Swapping side chains in a nanobody against an ArsR family regulator

The target is a putative ArsR family transcriptional regulator from bacteria.

Target sequence: MPPQPSEPDAADLDLPRVLRALADPVRLDIVRYAHAHPGAPCSTILADVPKSTASHHWRVLREAGLLHQEPAGRQKLNHLRKAEVDTAYPGLLDAVLAGRE

Starting nanobody, numbered sequentially along the chain: QVQLVESGGGLVQAGGSLRLSCAASGFTSSSYNVAWFRRAPGKEREFVAAISSRGGSTYYADSVKGRFTISRDHAKNTVSLQMNSLRPEDTAVYYCAATLFLYVSVREPEVYDYWGQGTRVTVSA

Here is the predicted structure of the unmutated complex.
């Protein structure tokens, strides 16, 4: 596969990549949390894990097109790209946000 | 409606013990994390202890490690905080809090969407 941009354009979303990003209990919680708490900083969400583990999760979600990370000083603020994902894959995120597994 | 109700607060002399309880109701499953926070007069709310739903892992603020023990009774939907060797600086209103986000940071008050009304603990010299 060609290199994935840090945050792909909505037209470039790739369903297998989105599904792989969601197939992890930590990343599911991040997506659900970011939906409920727009603009939450990375330090609030994954403060208790090693930095390399946290960086991996952020990268997977960004590169799948699920998260936009807004710079705010030394912090990054997290926004779920729900409108863009809903346009490409209607109903997908609604099922994820309603489910518990 | 999710509700958290604390109980067990009171007045105790330094060196004494208290057991706080948090009764949870209205959750559709048992998959939620619970934490205790406290607020001393004139101070900001601080983390005390947490217990995760997954694996029952426990977390403590450095100031209470070895003195406080958090535990959970799934059958009764209660979480308890056993507080031993109490000190005057433990005087505060203690709050129970819960979150459905199981893998987020347990020490950050912002991750907890459900809060009790608090129970007062006073430790006299």
């Amino acid at each position: 596969m060609p290199p994935q941009p840090s945050e792909p354009d909505a037209a470039d979303l790739d369903l297998p990549r989105v599904l792989r990003a969601l197939a992890d209990p930590v990343r599911l919680d991040i997506v659900r949390y970011a939906h409920a708490h727009p603009g939450a900083p990375c330090s609030t969400i994954l403060a208790d894990v090693p930095k390399s583990t946290a960086s991996h999760h952020w990268r997977v979600l960004r590169e799948a097109g699920l998260l936009h990370q807004e710079p705010a000083g030394r912090q990054k603020l997290n926004h779920l790209r729900k409108a863009e994902v809903d346009t490409a894959y209607p109903g997908l995120l609604d099922a994820v946000l309603a489910g518990r597994e | 409606q999710v509700q958290l109700v604390e109980s067990g607060g009171g007045l105790v002399q330094a060196g004494g013990s208290l057991r706080l309880s948090c009764a949870a109701s209205g959750f559709t499953s048992s998959s939620y994390n619970v934490a205790w926070f406290r607020r001393a007069p004139g101070k900001e709310r601080e983390f005390v202890a947490a217990i995760s739903s997954r694996g029952g892992s426990t977390y403590y603020a450095d100031s209470v490690k070895g003195r406080f023990t958090i535990s959970r009774d799934h059958a009764k939907n209660t979480v308890s905080l056993q507080m031993n060797s109490l000190r005057p600086e433990d005087t505060a209103v203690y709050y129970c809090a819960a979150t459905l986000f199981l893998y987020v940071s347990v020490r950050e008050p912002e991750v907890y969407d459900y809060w009790g009304q608090g129970t007062r603990v006073t430790v006299s010299a």

All structures and binding effects here come from computation, and none has been measured.

1. If Ser31Arg goes into the binder, is the complex more or less stable? About equally stable, by prediction. Neither serine nor arginine at this CDR1 position keeps a lasting contact with the target. Some hydrogen bonds rearrange over in CDR3, to no net benefit, and the starting sequence remains the working design.

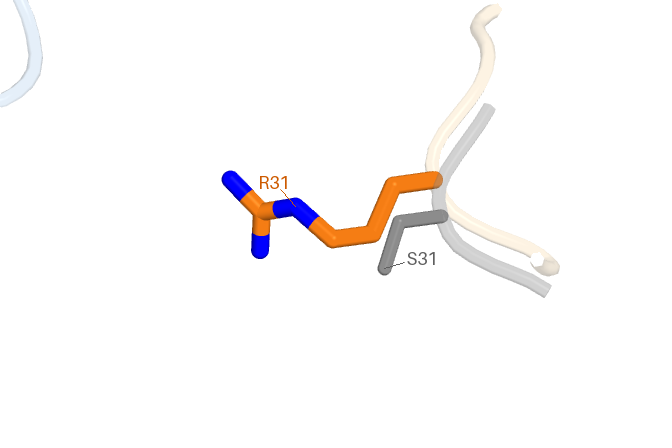
Ser31Arg, with the old side chain gray and the new one orange; target residues, blue in the close-ups, are too distant to appear here. These views use one predicted model apiece and draw its polar contacts as dashes; a bond that most other predictions lack is treated as absent in the text.

2. In which direction does Ser31Pro push binding? Nowhere; predicted binding stays put. Proline only grazes the target's Glu101, where serine had no regular partner, and so light a touch apparently adds little. The working design keeps Ser31.

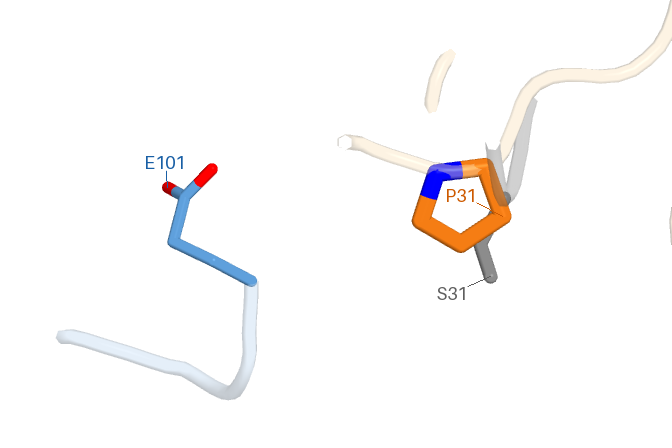
Ser31Pro beside the target's Glu101.

3. What does Phe101Gly/Glu108Asn do to how well the binder recognises the target? Predicted recognition suffers greatly. Before these CDR3 swaps, the binder's Phe101 lies against the target's Arg32, Tyr33 and His37, and its Glu108 rests on target Thr44. Afterwards the binder cannot be placed reliably on the target. Glycine removes an aromatic ring and loosens the backbone, a plausible cause, but this step cannot separate the two swaps. Both are dropped.

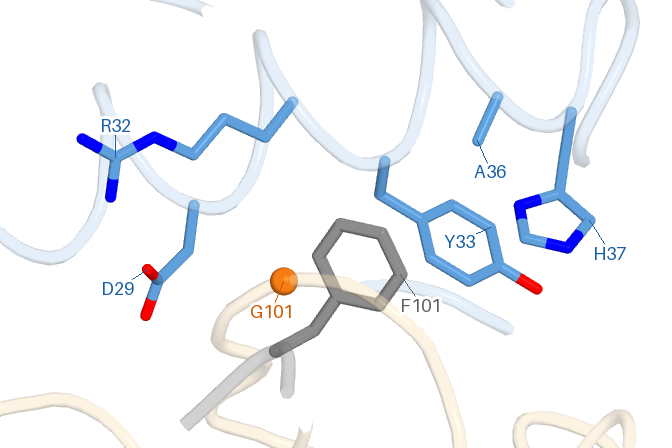
Phe101Gly with the target's Asp29, Arg32, Tyr33, Ala36 and His37.

4. Would Tyr103Trp/Ser105Arg help or hurt the interaction? Neither, really, as modelled. In CDR3, tryptophan keeps tyrosine's contacts with the target's Pro25, Val26 and Asp29 and also reaches its Leu46. Arginine trades serine's hydrogen bonds to the backbone of target Thr44, Ile45 and Ala47 for a backbone bond with Thr44 and packing against Thr44 and Ala47. Gains here and elsewhere seem to offset the losses, and the pair is not kept.

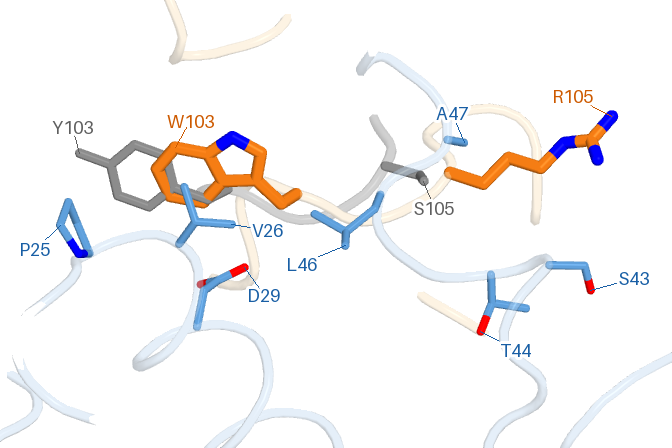
Tyr103Trp/Ser105Arg among target residues including Pro25, Val26, Asp29, Thr44, Leu46 and Ala47.

5. With Phe101Leu/Tyr103Phe in the binder, is the complex more or less stable? Far less stable, the prediction says. The original rings cover the target's helical residues Pro25, Val26, Asp29, Arg32 and Tyr33, along with its His37. The altered binder has no dependable modelled position, so there are no new contacts to read. Suspicion falls on the loss of Phe101, shared with step 3, though either swap could contribute. The working design is unchanged.

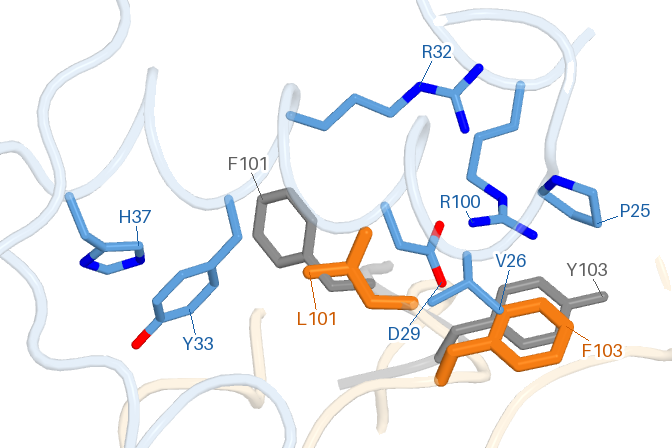
Phe101Leu/Tyr103Phe with the target's Pro25, Val26, Asp29, Arg32, Tyr33, His37 and Arg100.

6. Which way does Val111Phe move binding? Downward, by prediction. This CDR3 valine sits against the target's Tyr33, and phenylalanine extends to its Thr44 and Ile45 as well. Meanwhile the binder's Ser105 loses its side-chain hydrogen bonds to the backbone of target Thr44, Ile45 and Ala47, and bonds to target Asp48 instead. The larger ring may crowd this part of the interface, even as it touches more of the target. Val111 stays.

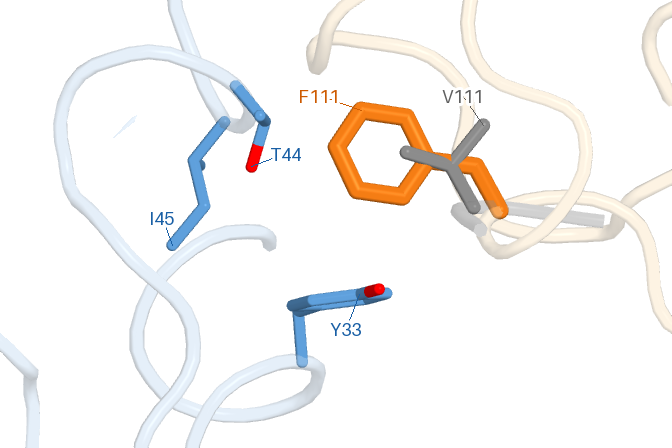
Val111Phe next to the target's Tyr33, Thr44 and Ile45.

7. How does Tyr103Phe alone affect recognition of the target? Computed recognition looks essentially the same. Phenylalanine still lies against target Pro25, Val26 and Asp29 and keeps the backbone hydrogen bond to Asp29, so the hydroxyl appears dispensable. The binder's Ser105 loses the same hydrogen bonds as in step 6, this time without cost, which suggests that their loss alone does not explain that setback. The working design retains Tyr103.

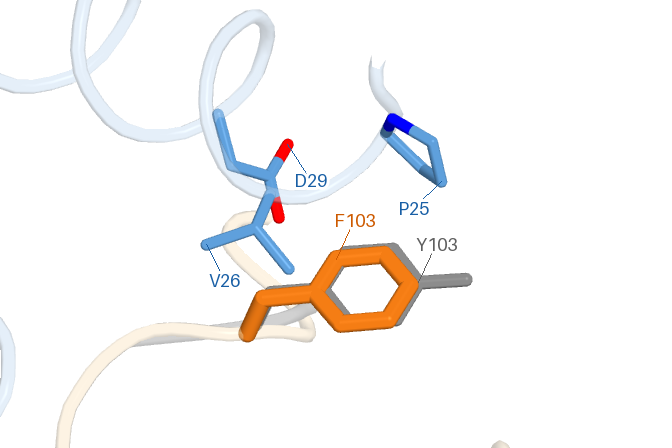
Tyr103Phe against the target's Pro25, Val26 and Asp29.

8. Does Ser52Arg help or hurt the interaction? It is predicted to help. Serine at this CDR2 position has no lasting contact with the target, whereas the long, positively charged arginine forms a salt bridge with Asp48 in a target loop. That aspartate already pairs with the binder's Arg107, and engaging it from CDR2 as well probably accounts for the gain. The binder's Ser105 also settles against target Ala47. Arg52 enters the working design.

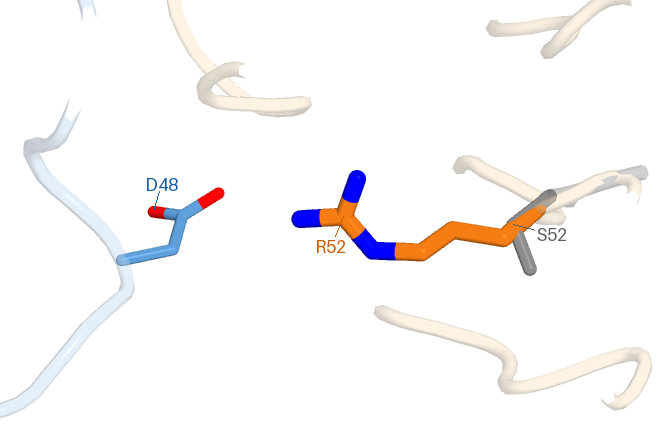
Ser52Arg and the target's Asp48.

9. If Asp113Glu goes in, does the complex become more or less stable? Its expected stability is about equal. The CDR3 aspartate hydrogen-bonds to the target's His37, while glutamate, one carbon longer, makes a salt bridge with the target's Arg100 instead. One polar contact replaces another, apparently an even trade, and the swap is not adopted at this step.

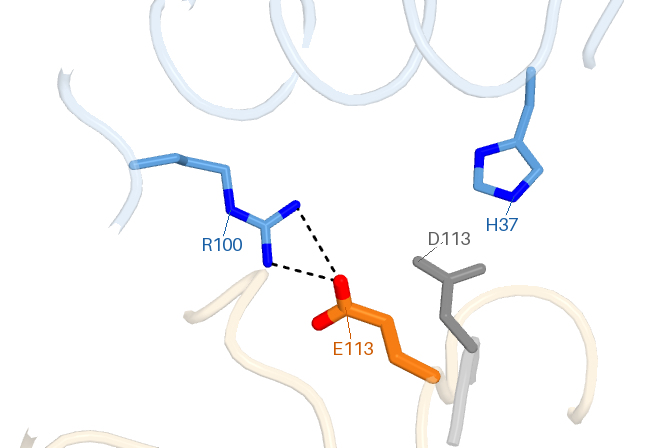
Asp113Glu with the target's His37 and Arg100.

10. In which direction does Ser105Asp push binding? Upward, as computed. Serine's hydrogen bonds to the backbone of target Thr44, Ile45 and Ala47 disappear, and aspartate instead rests against Thr44 and Ala47, bonding backbone to backbone with Thr44. Elsewhere, the binder's Tyr59 gains packing and a hydrogen bond with target Asp48, and its Phe101 reaches target Arg100, while some other CDR3 contacts lapse. The loop may be seated better overall, but no single contact explains the gain. Asp105 joins Arg52 in the working design.

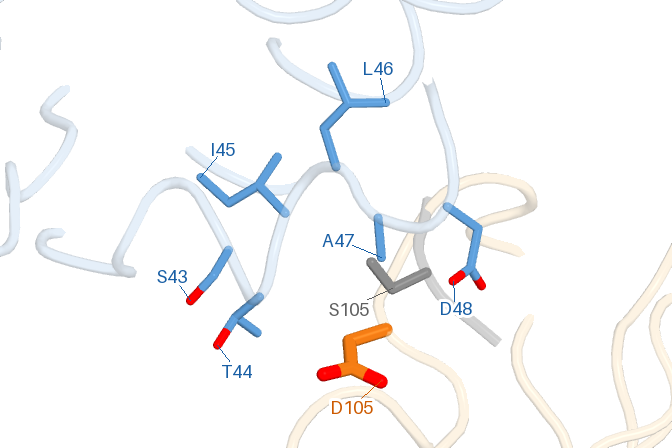
Ser105Asp alongside the target stretch from Ser43 to Asp48.

11. What is the effect of Glu108Asn/Asp113Glu on recognition? Predicted recognition improves. In the working design, Glu108 only brushes target Thr44, and Asp113 hardly reaches target His37 and Arg100. Now Asn108 hydrogen-bonds to Thr44 and Glu113 forms a salt bridge with Arg100. The binder's Leu100 also leans on that arginine, though its Tyr59 loses the hydrogen bond to target Asp48. Asp113Glu alone makes no clear difference in step 9, but that design lacks Asp105, so neither swap can take sole credit. Both are carried forward.

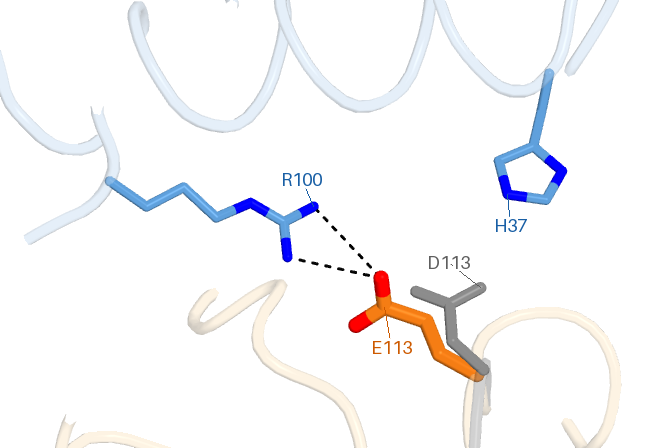
Asp113Glu near the target's His37 and Arg100.

12. Would Asn108Ser help or hurt? Neither, really, in the prediction. The shorter serine gives up the hydrogen bond to target Thr44 and only skims that residue, while the binder's Glu110 comes to rest against it. Either the bond matters little or the new packing makes up for it. The working design keeps Asn108.

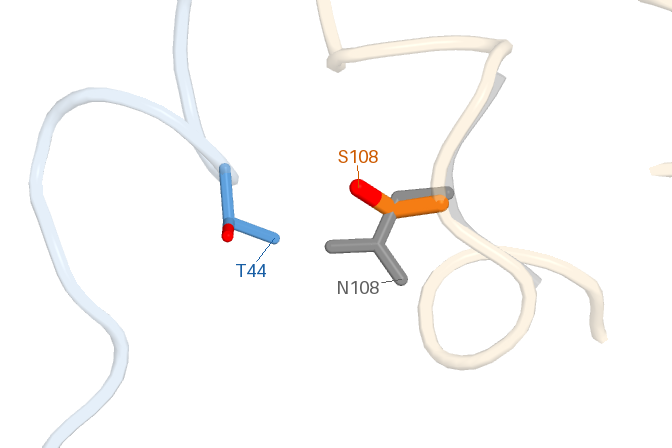
Asn108Ser beside the target's Thr44.

13. Is the complex more or less stable with Phe101Leu alone? Far less stable, as modelled. The binder's phenylalanine lies against the target's Arg32, Tyr33 and Arg100, and with leucine no trustworthy arrangement of the complex emerges. Leucine is hydrophobic too, so the likely requirement is a broad, flat aromatic face, which suits arginine and tyrosine neighbours. This fits steps 3 and 5, which also remove the ring. Phe101 stays.

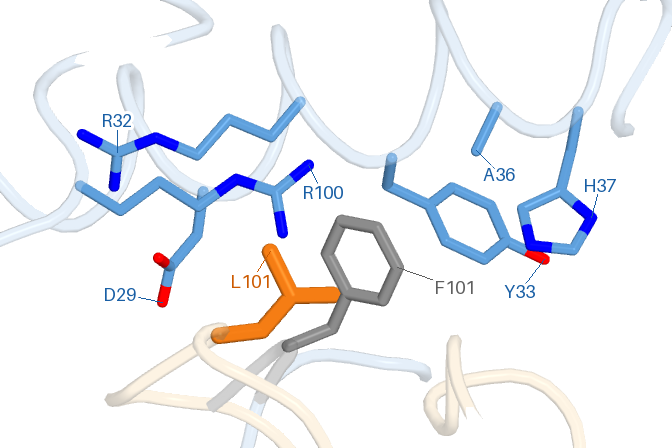
Phe101Leu among the target's Asp29, Arg32, Tyr33, Ala36, His37 and Arg100.

14. Where does Tyr103Phe take binding in the present working design? Nowhere; computed binding holds level. Both rings contact target Val26 and Asp29, and both residues bond through their backbone to that of target Ala47. Phenylalanine adds packing with target Pro25 and a backbone hydrogen bond to Asp29, without evident benefit. As in step 7, the hydroxyl seems unimportant, and the swap is set aside.

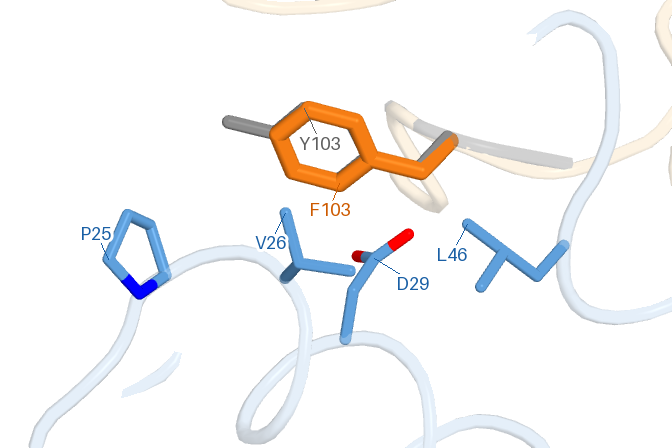
Tyr103Phe with the target's Pro25, Val26, Asp29 and Leu46.

15. How does Leu100Val/Val111Phe change recognition of the target? Recognition is predicted to suffer badly. In CDR3, Leu100 rests on the target's Arg100, whereas the shorter valine makes only glancing contact with that residue and target Asp29. Position 111 leaves target Tyr33 for Thr44. The binder also loses Tyr59's packing with target Asp48, Val104's with target Ile45, and Asp105's backbone bond with target Thr44, despite some new contacts elsewhere. Step 6 makes the bulky Phe111 a suspect, but the share due to Val100 is unknown. Neither swap is kept.

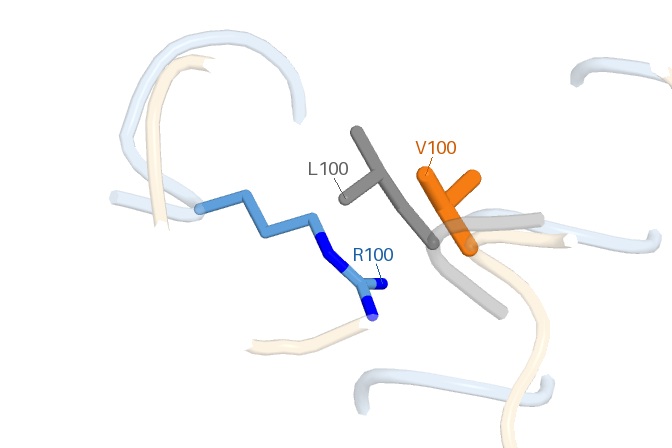
The binder's Leu100Val beside the target's Arg100.

16. Does Leu100Glu help or hurt the interaction? Neither, by prediction. Leucine's packing against target Arg100 gives way to a faint touch between glutamate and target Arg32. The binder's Phe101 and Glu113 also lose their contacts with Arg100, salt bridge included. The contacts do not explain why this costs so little, though it suggests that the target's Arg100 is not an essential anchor. Leu100 stays.

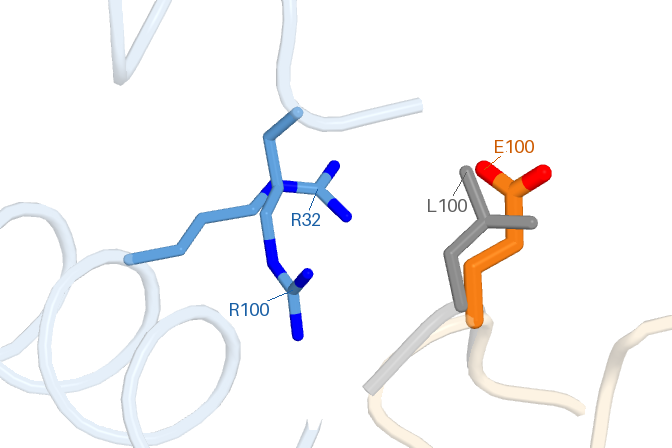
The binder's Leu100Glu with the target's Arg32 and Arg100.

The best design overall carries Ser52Arg/Ser105Asp/Glu108Asn/Asp113Glu. It is predicted to bind far better than the starting nanobody, and its interface is modelled with confidence.

Final sequence: QVQLVESGGGLVQAGGSLRLSCAASGFTSSSYNVAWFRRAPGKEREFVAAIRSRGGSTYYADSVKGRFTISRDHAKNTVSLQMNSLRPEDTAVYYCAATLFLYVDVRNPEVYEYWGQGTRVTVSA

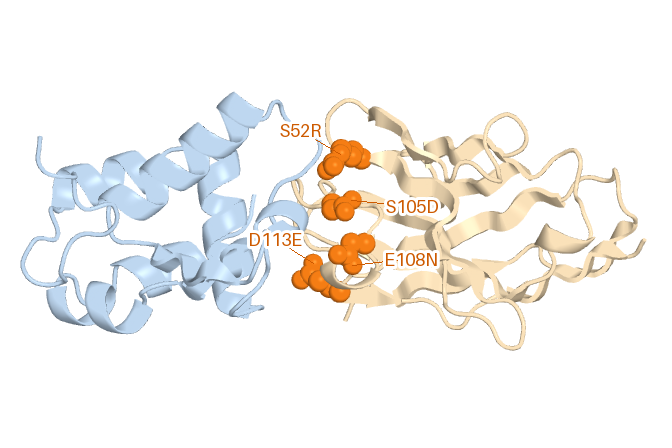
The whole final complex, with the target pale blue, the binder pale orange and the side chains that differ from the start as orange spheres.

What, then, does this target want from a binder? The predictions favor a CDR3 that lays aromatic rings on the target's helical surface from Val26 to Tyr33. The binder's Phe101, against target Arg32 and Tyr33, looks the most important, and even leucine is a poor substitute. Binder position 103 is more forgiving, accepting tyrosine, phenylalanine or, alongside Ser105Arg, tryptophan. Around these rings, the binder's Val104 and Val111 meet target Tyr33, and the backbone of its Leu102 bonds to target Asp29.

At the target's Asp48, the predictions favor positive charge, supplied by the binder's Arg52 and Arg107, with its Tyr59 packed alongside. Near target Thr44 they prefer aspartate to serine at binder position 105. They also favor the binder's Asn108 and Glu113 as a pair, although serine does about as well at 108 and the salt bridge from Glu113 appears dispensable.

What they disfavor is removing the ring at binder position 101 or putting a bulky phenylalanine at 111, with or without Leu100Val. Arginine or proline at binder position 31, which scarcely meets the target, brings no predicted gain.